Side-chain swaps in a minibinder against a flavin reductase family protein

The target is a flavin reductase family protein from Actinomycetes.

Target sequence: MDSPSRRPDRTISAMPQHTPPAPVVNDPATTPSALRRHLARWPTGVAVVTTVVDGRPVGKTINSFHSTSLQPPLVGWCVDHGSSQLDDWLAADGFVVHVLSADQIPLATHFANRSADRFAGIEWTAGLDGMPLLVADVPLRLECRVRHRLPVGDHTYLVGQVVDLTAGPAIPLVLQR

Starting binder sequence: MAILTISRAAFDELKAIQDAGPPDPDPTDGMQFELFYSEEEGAYVLDIRSFQGDARFRVEVED

Folding the sequences together gives this model.
Amino acid sequence: MDSPSRRPDRTISAMPQHTPPAPVVNDPATTPSALRRHLARWPTGVAVVTTVVDGRPVGKTINSFHSTSLQPPLVGWCVDHGSSQLDDWLAADGFVVHVLSADQIPLATHFANRSADRFAGIEWTAGLDGMPLLVADVPLRLECRVRHRLPVGDHTYLVGQVVDLTAGPAIPLVLQR
Amino acid sequence: MAILTISRAAFDELKAIQDAGPPDPDPTDGMQFELFYSEEEGAYVLDIRSFQGDARFRVEVED
């Protein structure tokens, strides 16, 4: 006798709809500084990205590099909308990622500082589409063409397709907090 | 505190960058690097600030 008892009907709020709250910029746990402090629990590497815009070399230090896809081979990173180089990165057709080792922190420092010429005293050769390949034995170097550019909050997300790579034995620097 | 081991050449270059004058970080790029001697640690310390938070290393130099 198949008489399933049926149901407490508790459907009740059968489909609760949680409207996401508006962004809470006043909550101390989600202010930019609080979020930034807690994001440090996710370990990152350090990289220098380079490109060329209208024949000028451009470069900056980042720690937002990540993989996106293996097939096609895609990697990404984010440029801060407050960056002095934002317009160059919005115009760039490609980028080179240089994943750095601890011994290459001086190179990272050069590309993190605001100066009139970040490439002064920096040795490099021309790679894909004339983009700078920094002369350093880095753990990983990726030459990429930009495939997607997406403004997301206070950054623009750049996705590039890897068209050439070079790897070496040096151990990458890990920022672990 | 985590330990960062670097070559003498890398340390000398980083120190020369820091000794050349006050750093002029581009804070809107989100990365800053500061090397200083800490009396408390008895060693050089490297502070790294990024938009994803701070890291601090006690520096050891490998000759």

Every structure and outcome described here is computed, and none is measured.

1. The first mutant combines S7N, in the binder's first strand, with E13L, in its helix. Predicted binding is much weaker than for the starting design, which remains the baseline. Originally, S7 makes a backbone hydrogen bond with target D103, and E13 rests against target P106. The mutant cannot be placed reliably on the target, and the effects of its two swaps cannot be separated.

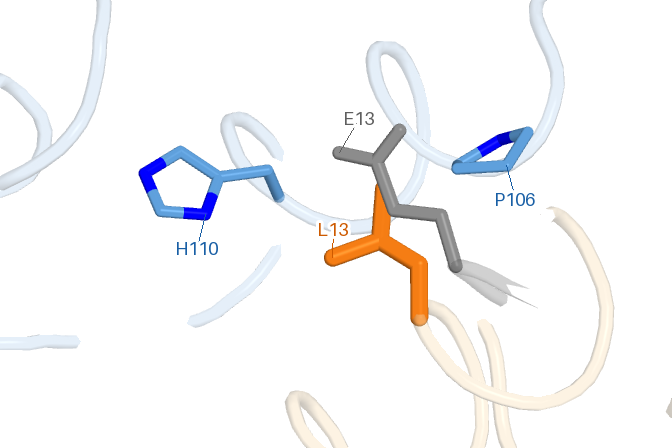
The E13L swap beside target P106 and H110, with the old side chain gray, the new one orange and target residues blue. Here and below, any dashes link polar atoms that lie close in one sampled model; the description keeps to bonds found in a majority of the models.

2. A10E, in the helix, gives a much poorer predicted binder. The small alanine sits against target D103 and P106, whereas the mutant has no dependable bound structure. A longer, negatively charged side chain plausibly crowds this spot and is repelled by D103.

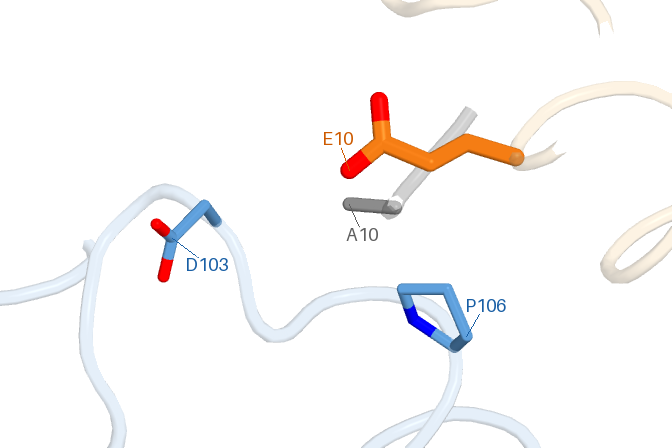
The A10E swap with target D103 and P106.

3. With F51E, in the loop after the third strand, the design is more likely to bind, by the model. Phenylalanine lies against target S64 and H155. Glutamate keeps the H155 contact and adds a hydrogen bond to it, which may outweigh the cost of approaching the similarly charged target D80. Binder D29 also settles against target R118. This mutant becomes the baseline.

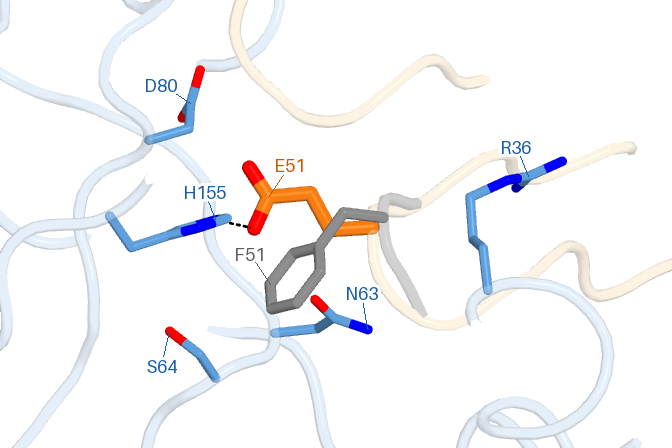
The F51E swap among target R36, N63, S64, D80 and H155.

4. L4W, in the first strand, makes predicted binding much weaker. In the baseline, leucine touches target A102, and tryptophan extends that contact to I105 and L173. Elsewhere, binder D29 loses its packing against target R118. The bulky ring may shift how the binder sits, so touching more of the target is no guarantee of improvement.

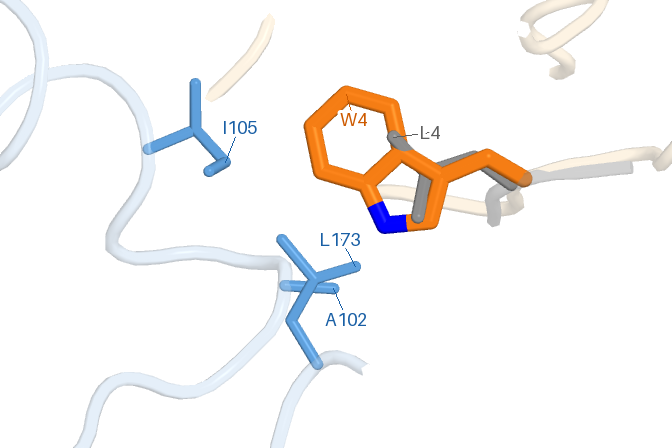
The L4W swap with target A102, I105 and L173.

5. Q52F, in the same loop as E51, yields a better predicted binder. Glutamine contributes a hydrogen bond between its backbone and that of target A40. Phenylalanine gives this up and nestles against target L39, S64 and H155, probably burying surface that the polar side chain leaves unused. Binder E51 also gains a salt bridge to target K60, and binder R49 packs against target R36. The baseline now carries F51E and Q52F.

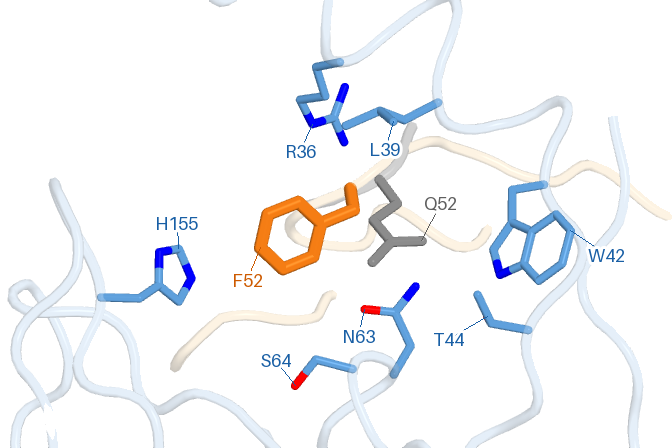
The Q52F swap with nearby target residues, including L39, S64 and H155.

6. Pairing T5M in the first strand with F33G in the second leaves the design less likely to bind, by the model. Position 5 only grazes the target with either side chain. F33 lies across target T61, I105, A108, T109 and A112, while glycine holds no lasting contact. Lost packing or a more flexible strand could be responsible, although a contribution from T5M cannot be excluded.

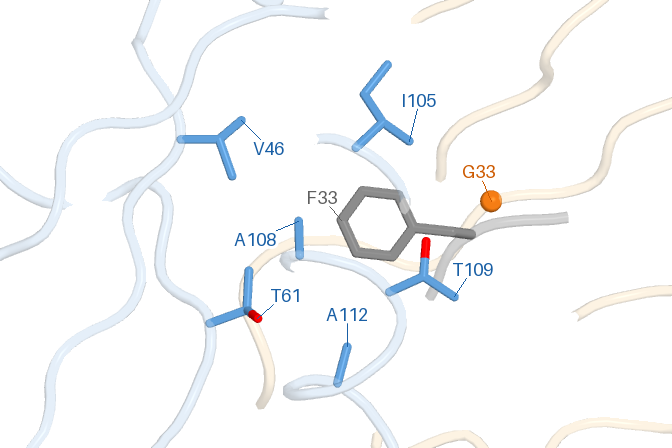
The F33G swap facing target V46, T61, I105, A108, T109 and A112.

7. Predicted binding is weaker with M31E, in the second strand. Methionine fits against target V46, T61, I62 and N63. Glutamate gains a hydrogen bond to the N63 backbone but loses V46. That bond probably does not repay the cost of drawing a charged group out of water into a partly nonpolar site.

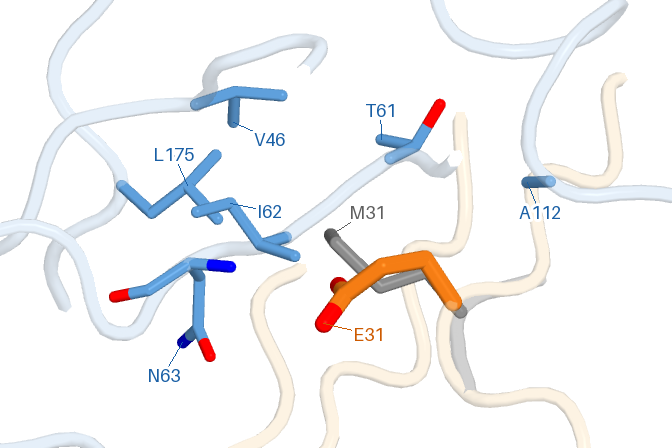
The M31E swap with target V46, T61, I62, N63, A112 and L175.

8. The strand swaps L4F and M31L together produce a much poorer predicted binder. Baseline L4 meets target A102, and M31 meets target V46 and T61 through N63, but the mutant's placement is too uncertain to assign new contacts. The result echoes the aromatic swap L4W, though the branched leucine at position 31 could also be at fault.

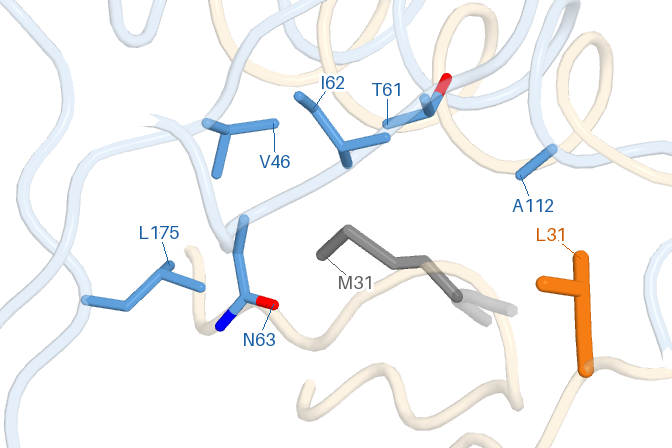
The M31L swap, with the mutant laid onto the baseline pose, near target V46, T61, I62 and N63.

9. D26Y, in the loop before the second strand, makes the design much less likely to bind, by the model. In this baseline the aspartate only brushes target R114, and tyrosine finds no stable partner. Further along the chain, binder R49 loses contact with target R36, and binder E51 loses its hydrogen bond to target H155. The local contacts do not explain so large a drop.

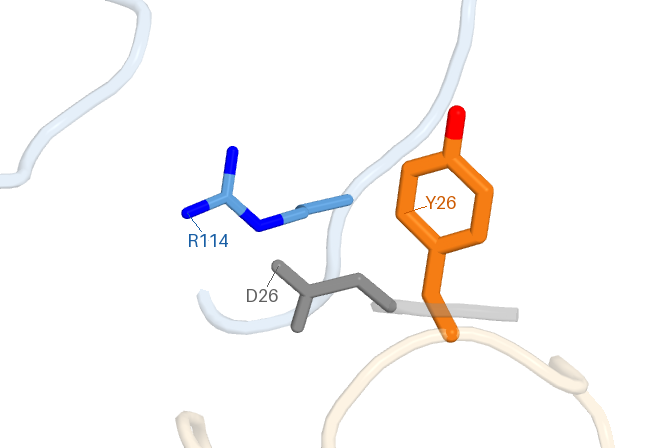
The D26Y swap with target R114.

10. E13L, now made alone in the helix, weakens predicted binding. Glutamate and leucine both lie against target P106, so the contacts offer no clear reason. One possibility is that a partly exposed position suits a charged side chain better than a hydrophobic one.

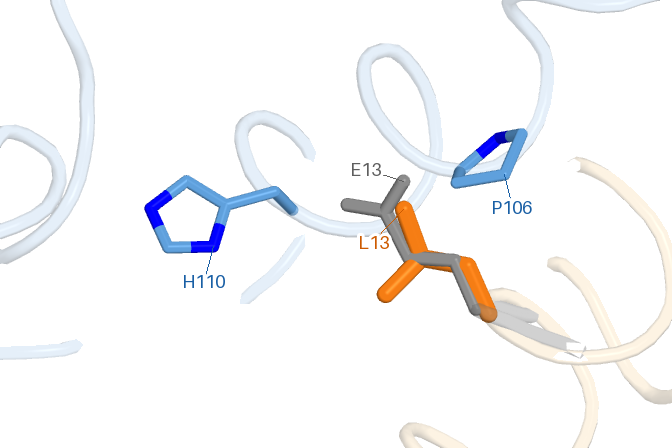
The single E13L swap beside target P106 and H110.

11. When E13Q in the helix accompanies S50N in the third strand, predicted binding is much weaker. Glutamine preserves the contact with target P106. Asparagine keeps the backbone hydrogen bond to target R36 and still touches target N63, but lacks serine's hydrogen bond to it. The salt bridge from binder D54 to target R36 also disappears. The short serine hydroxyl may fit N63 especially well, but neither swap is tested alone.

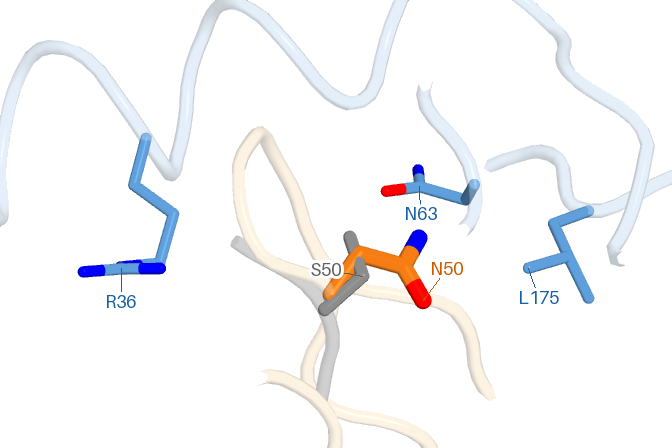
The S50N swap with target R36, N63 and L175.

12. The loop swap D26S leaves predicted binding about the same, and the baseline is kept. Aspartate's glancing contact with target R114 goes, and serine makes no lasting contact in its place. Set beside D26Y, this suggests that the charge is dispensable and that the loop accommodates a small side chain more readily than a large ring.

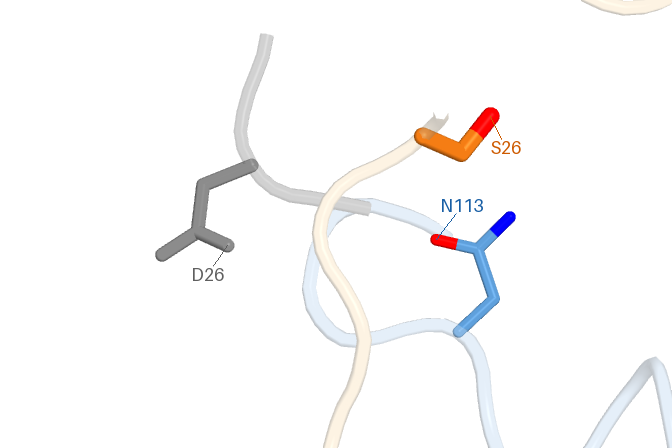
The D26S swap near target N113, with the old binder laid onto the new pose.

13. F57I, in the fourth strand, results in a much poorer predicted binder. Phenylalanine presses against target L175, which isoleucine scarcely reaches. Binder A55 loses its contact with L175 as well, and binder F33 parts from target I105. Both side chains at position 57 are hydrophobic, so the ring's reach and shape appear to matter.

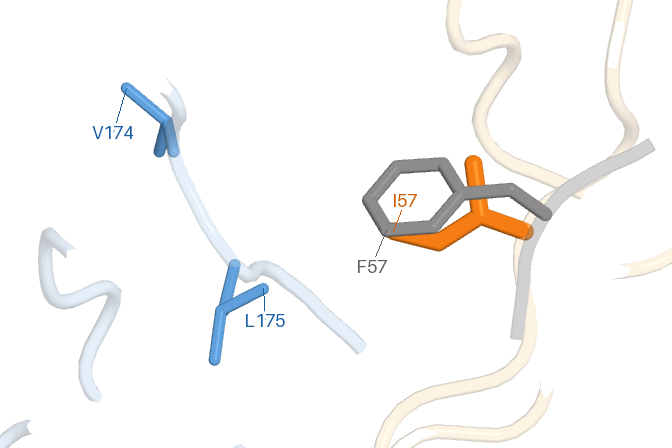
The F57I swap with target V174 and L175.

14. The loop mutant T28L is less likely to bind, by the model. T28 forms a backbone hydrogen bond with target R114, whereas leucine merely skims target G82. Its neighbors also lose backbone bonds, binder P27 with target R114 and binder D29 with target A112. Threonine may help shape the loop so that these bonds can form.

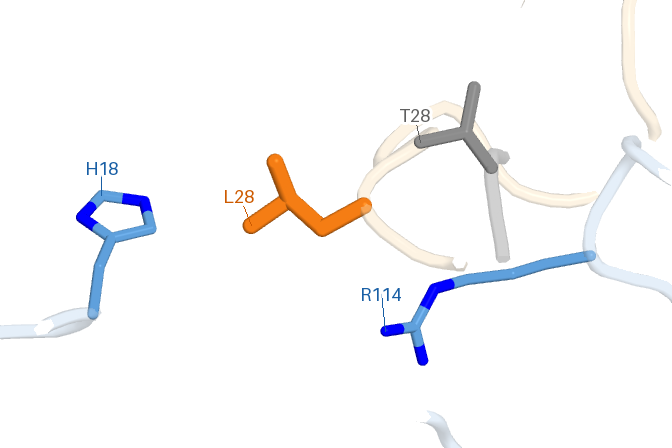
The T28L swap with target H18 and R114, the old binder laid onto the new pose.

15. With F33T, in the second strand, predicted binding is essentially unchanged, so the baseline stays. Of the ring's broad contact with the target, threonine retains only T109, while binder M31 gains a contact with target A108. The ring therefore seems dispensable, perhaps because M31 partly compensates and because threonine, unlike glycine, favors a strand conformation.

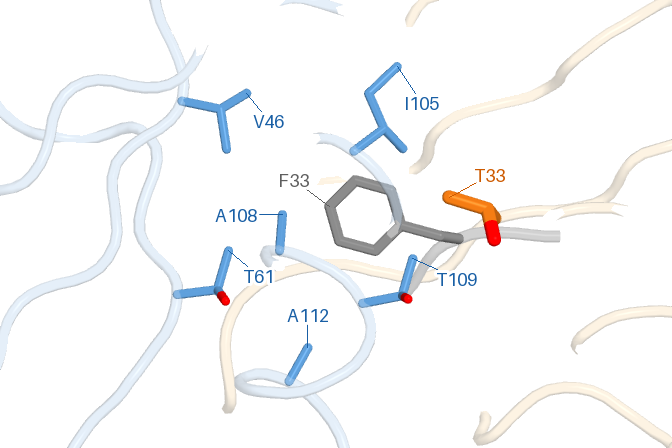
The F33T swap facing target V46, T61, I105, A108, T109 and A112.

16. E51N, in the loop after the third strand, makes predicted binding much weaker. Baseline glutamate forms a salt bridge with target K60 and a hydrogen bond with target H155, but the mutant yields no trustworthy bound arrangement. Asparagine is shorter and neutral, which suggests that polarity alone is insufficient and that reach, charge or both are needed.

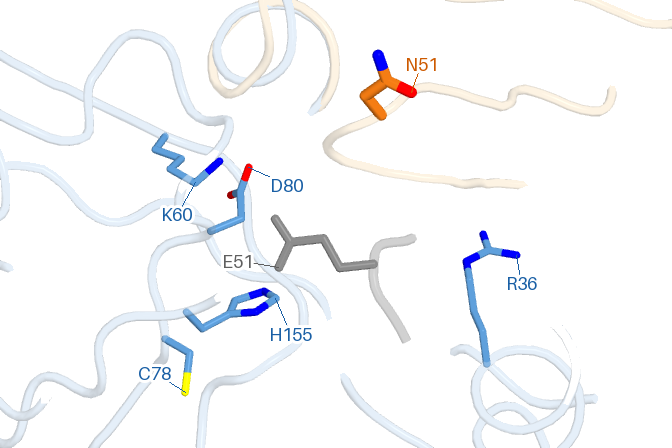
The E51N swap, with the mutant laid onto the baseline pose, near target R36, K60, C78, D80 and H155.

17. Combining the loop swap P27D with M31F in the second strand makes predicted binding stronger. D27 keeps proline's backbone bond with target R114 and adds contact with target S115. F31 retains target V46 and T61 but trades I62 and N63 for the target's helical I105, A108 and T109, while binder F33 withdraws from target T61 and A112. The new ring may fill this largely nonpolar patch better, but neither swap can be credited separately. Both enter the baseline.

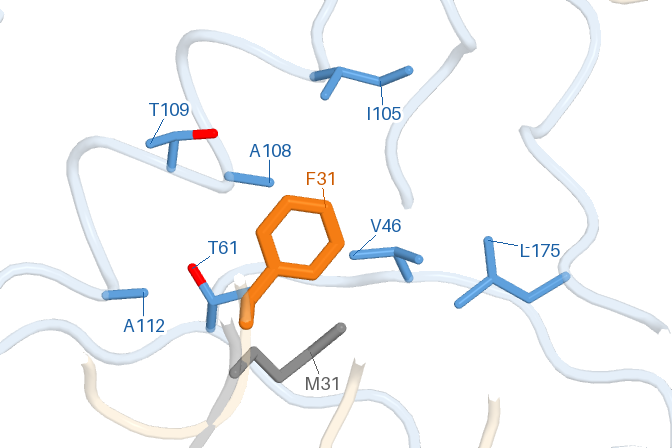
The M31F swap among target V46, T61, I105, A108, T109, A112 and L175.

The best design overall carries P27D, M31F, F51E and Q52F. It is a much better predicted binder than the starting design, and its interface is modelled with confidence.

Final binder sequence: MAILTISRAAFDELKAIQDAGPPDPDDTDGFQFELFYSEEEGAYVLDIRSEFGDARFRVEVED

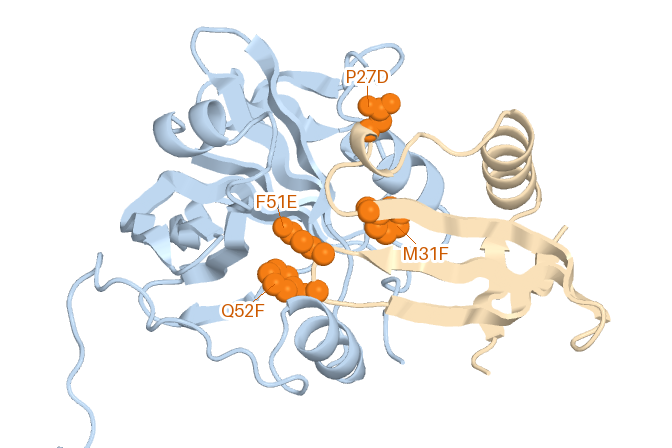
The whole final complex, with the target pale blue, the binder pale orange and side chains that differ from the start as orange spheres.

Against this target, the predictions favor aromatic side chains at particular sites. Binder F52 covers target L39, S64 and H155, and binder F57 reaches target L175. Binder F31, supported only in combination with D27, spans the patch from target V46 and T61 to the helix bearing I105, A108 and T109.

Among polar residues, the predictions favor glutamate at binder position 51, facing target H155, and threonine at 28, where the loop makes backbone bonds to the target around R114. The best design also retains D29, salt-bridged to target K60 and R118, and S50, hydrogen-bonded to target N63, although neither is tested alone. Along target A102 to P106, the preferred binder residues are leucine at 4, a small alanine at 10 and glutamate at 13. Serine at 26 and threonine at 33 are tolerated in the baseline where they are tried.

The predictions argue against tryptophan at binder position 4, tyrosine at 26, glutamate at 10 or 31, leucine at 13 or 28, and shorter replacements such as asparagine at 51 or isoleucine at 57. They favor side chains matched to each site in length, shape and charge over a general increase in bulk or hydrophobicity.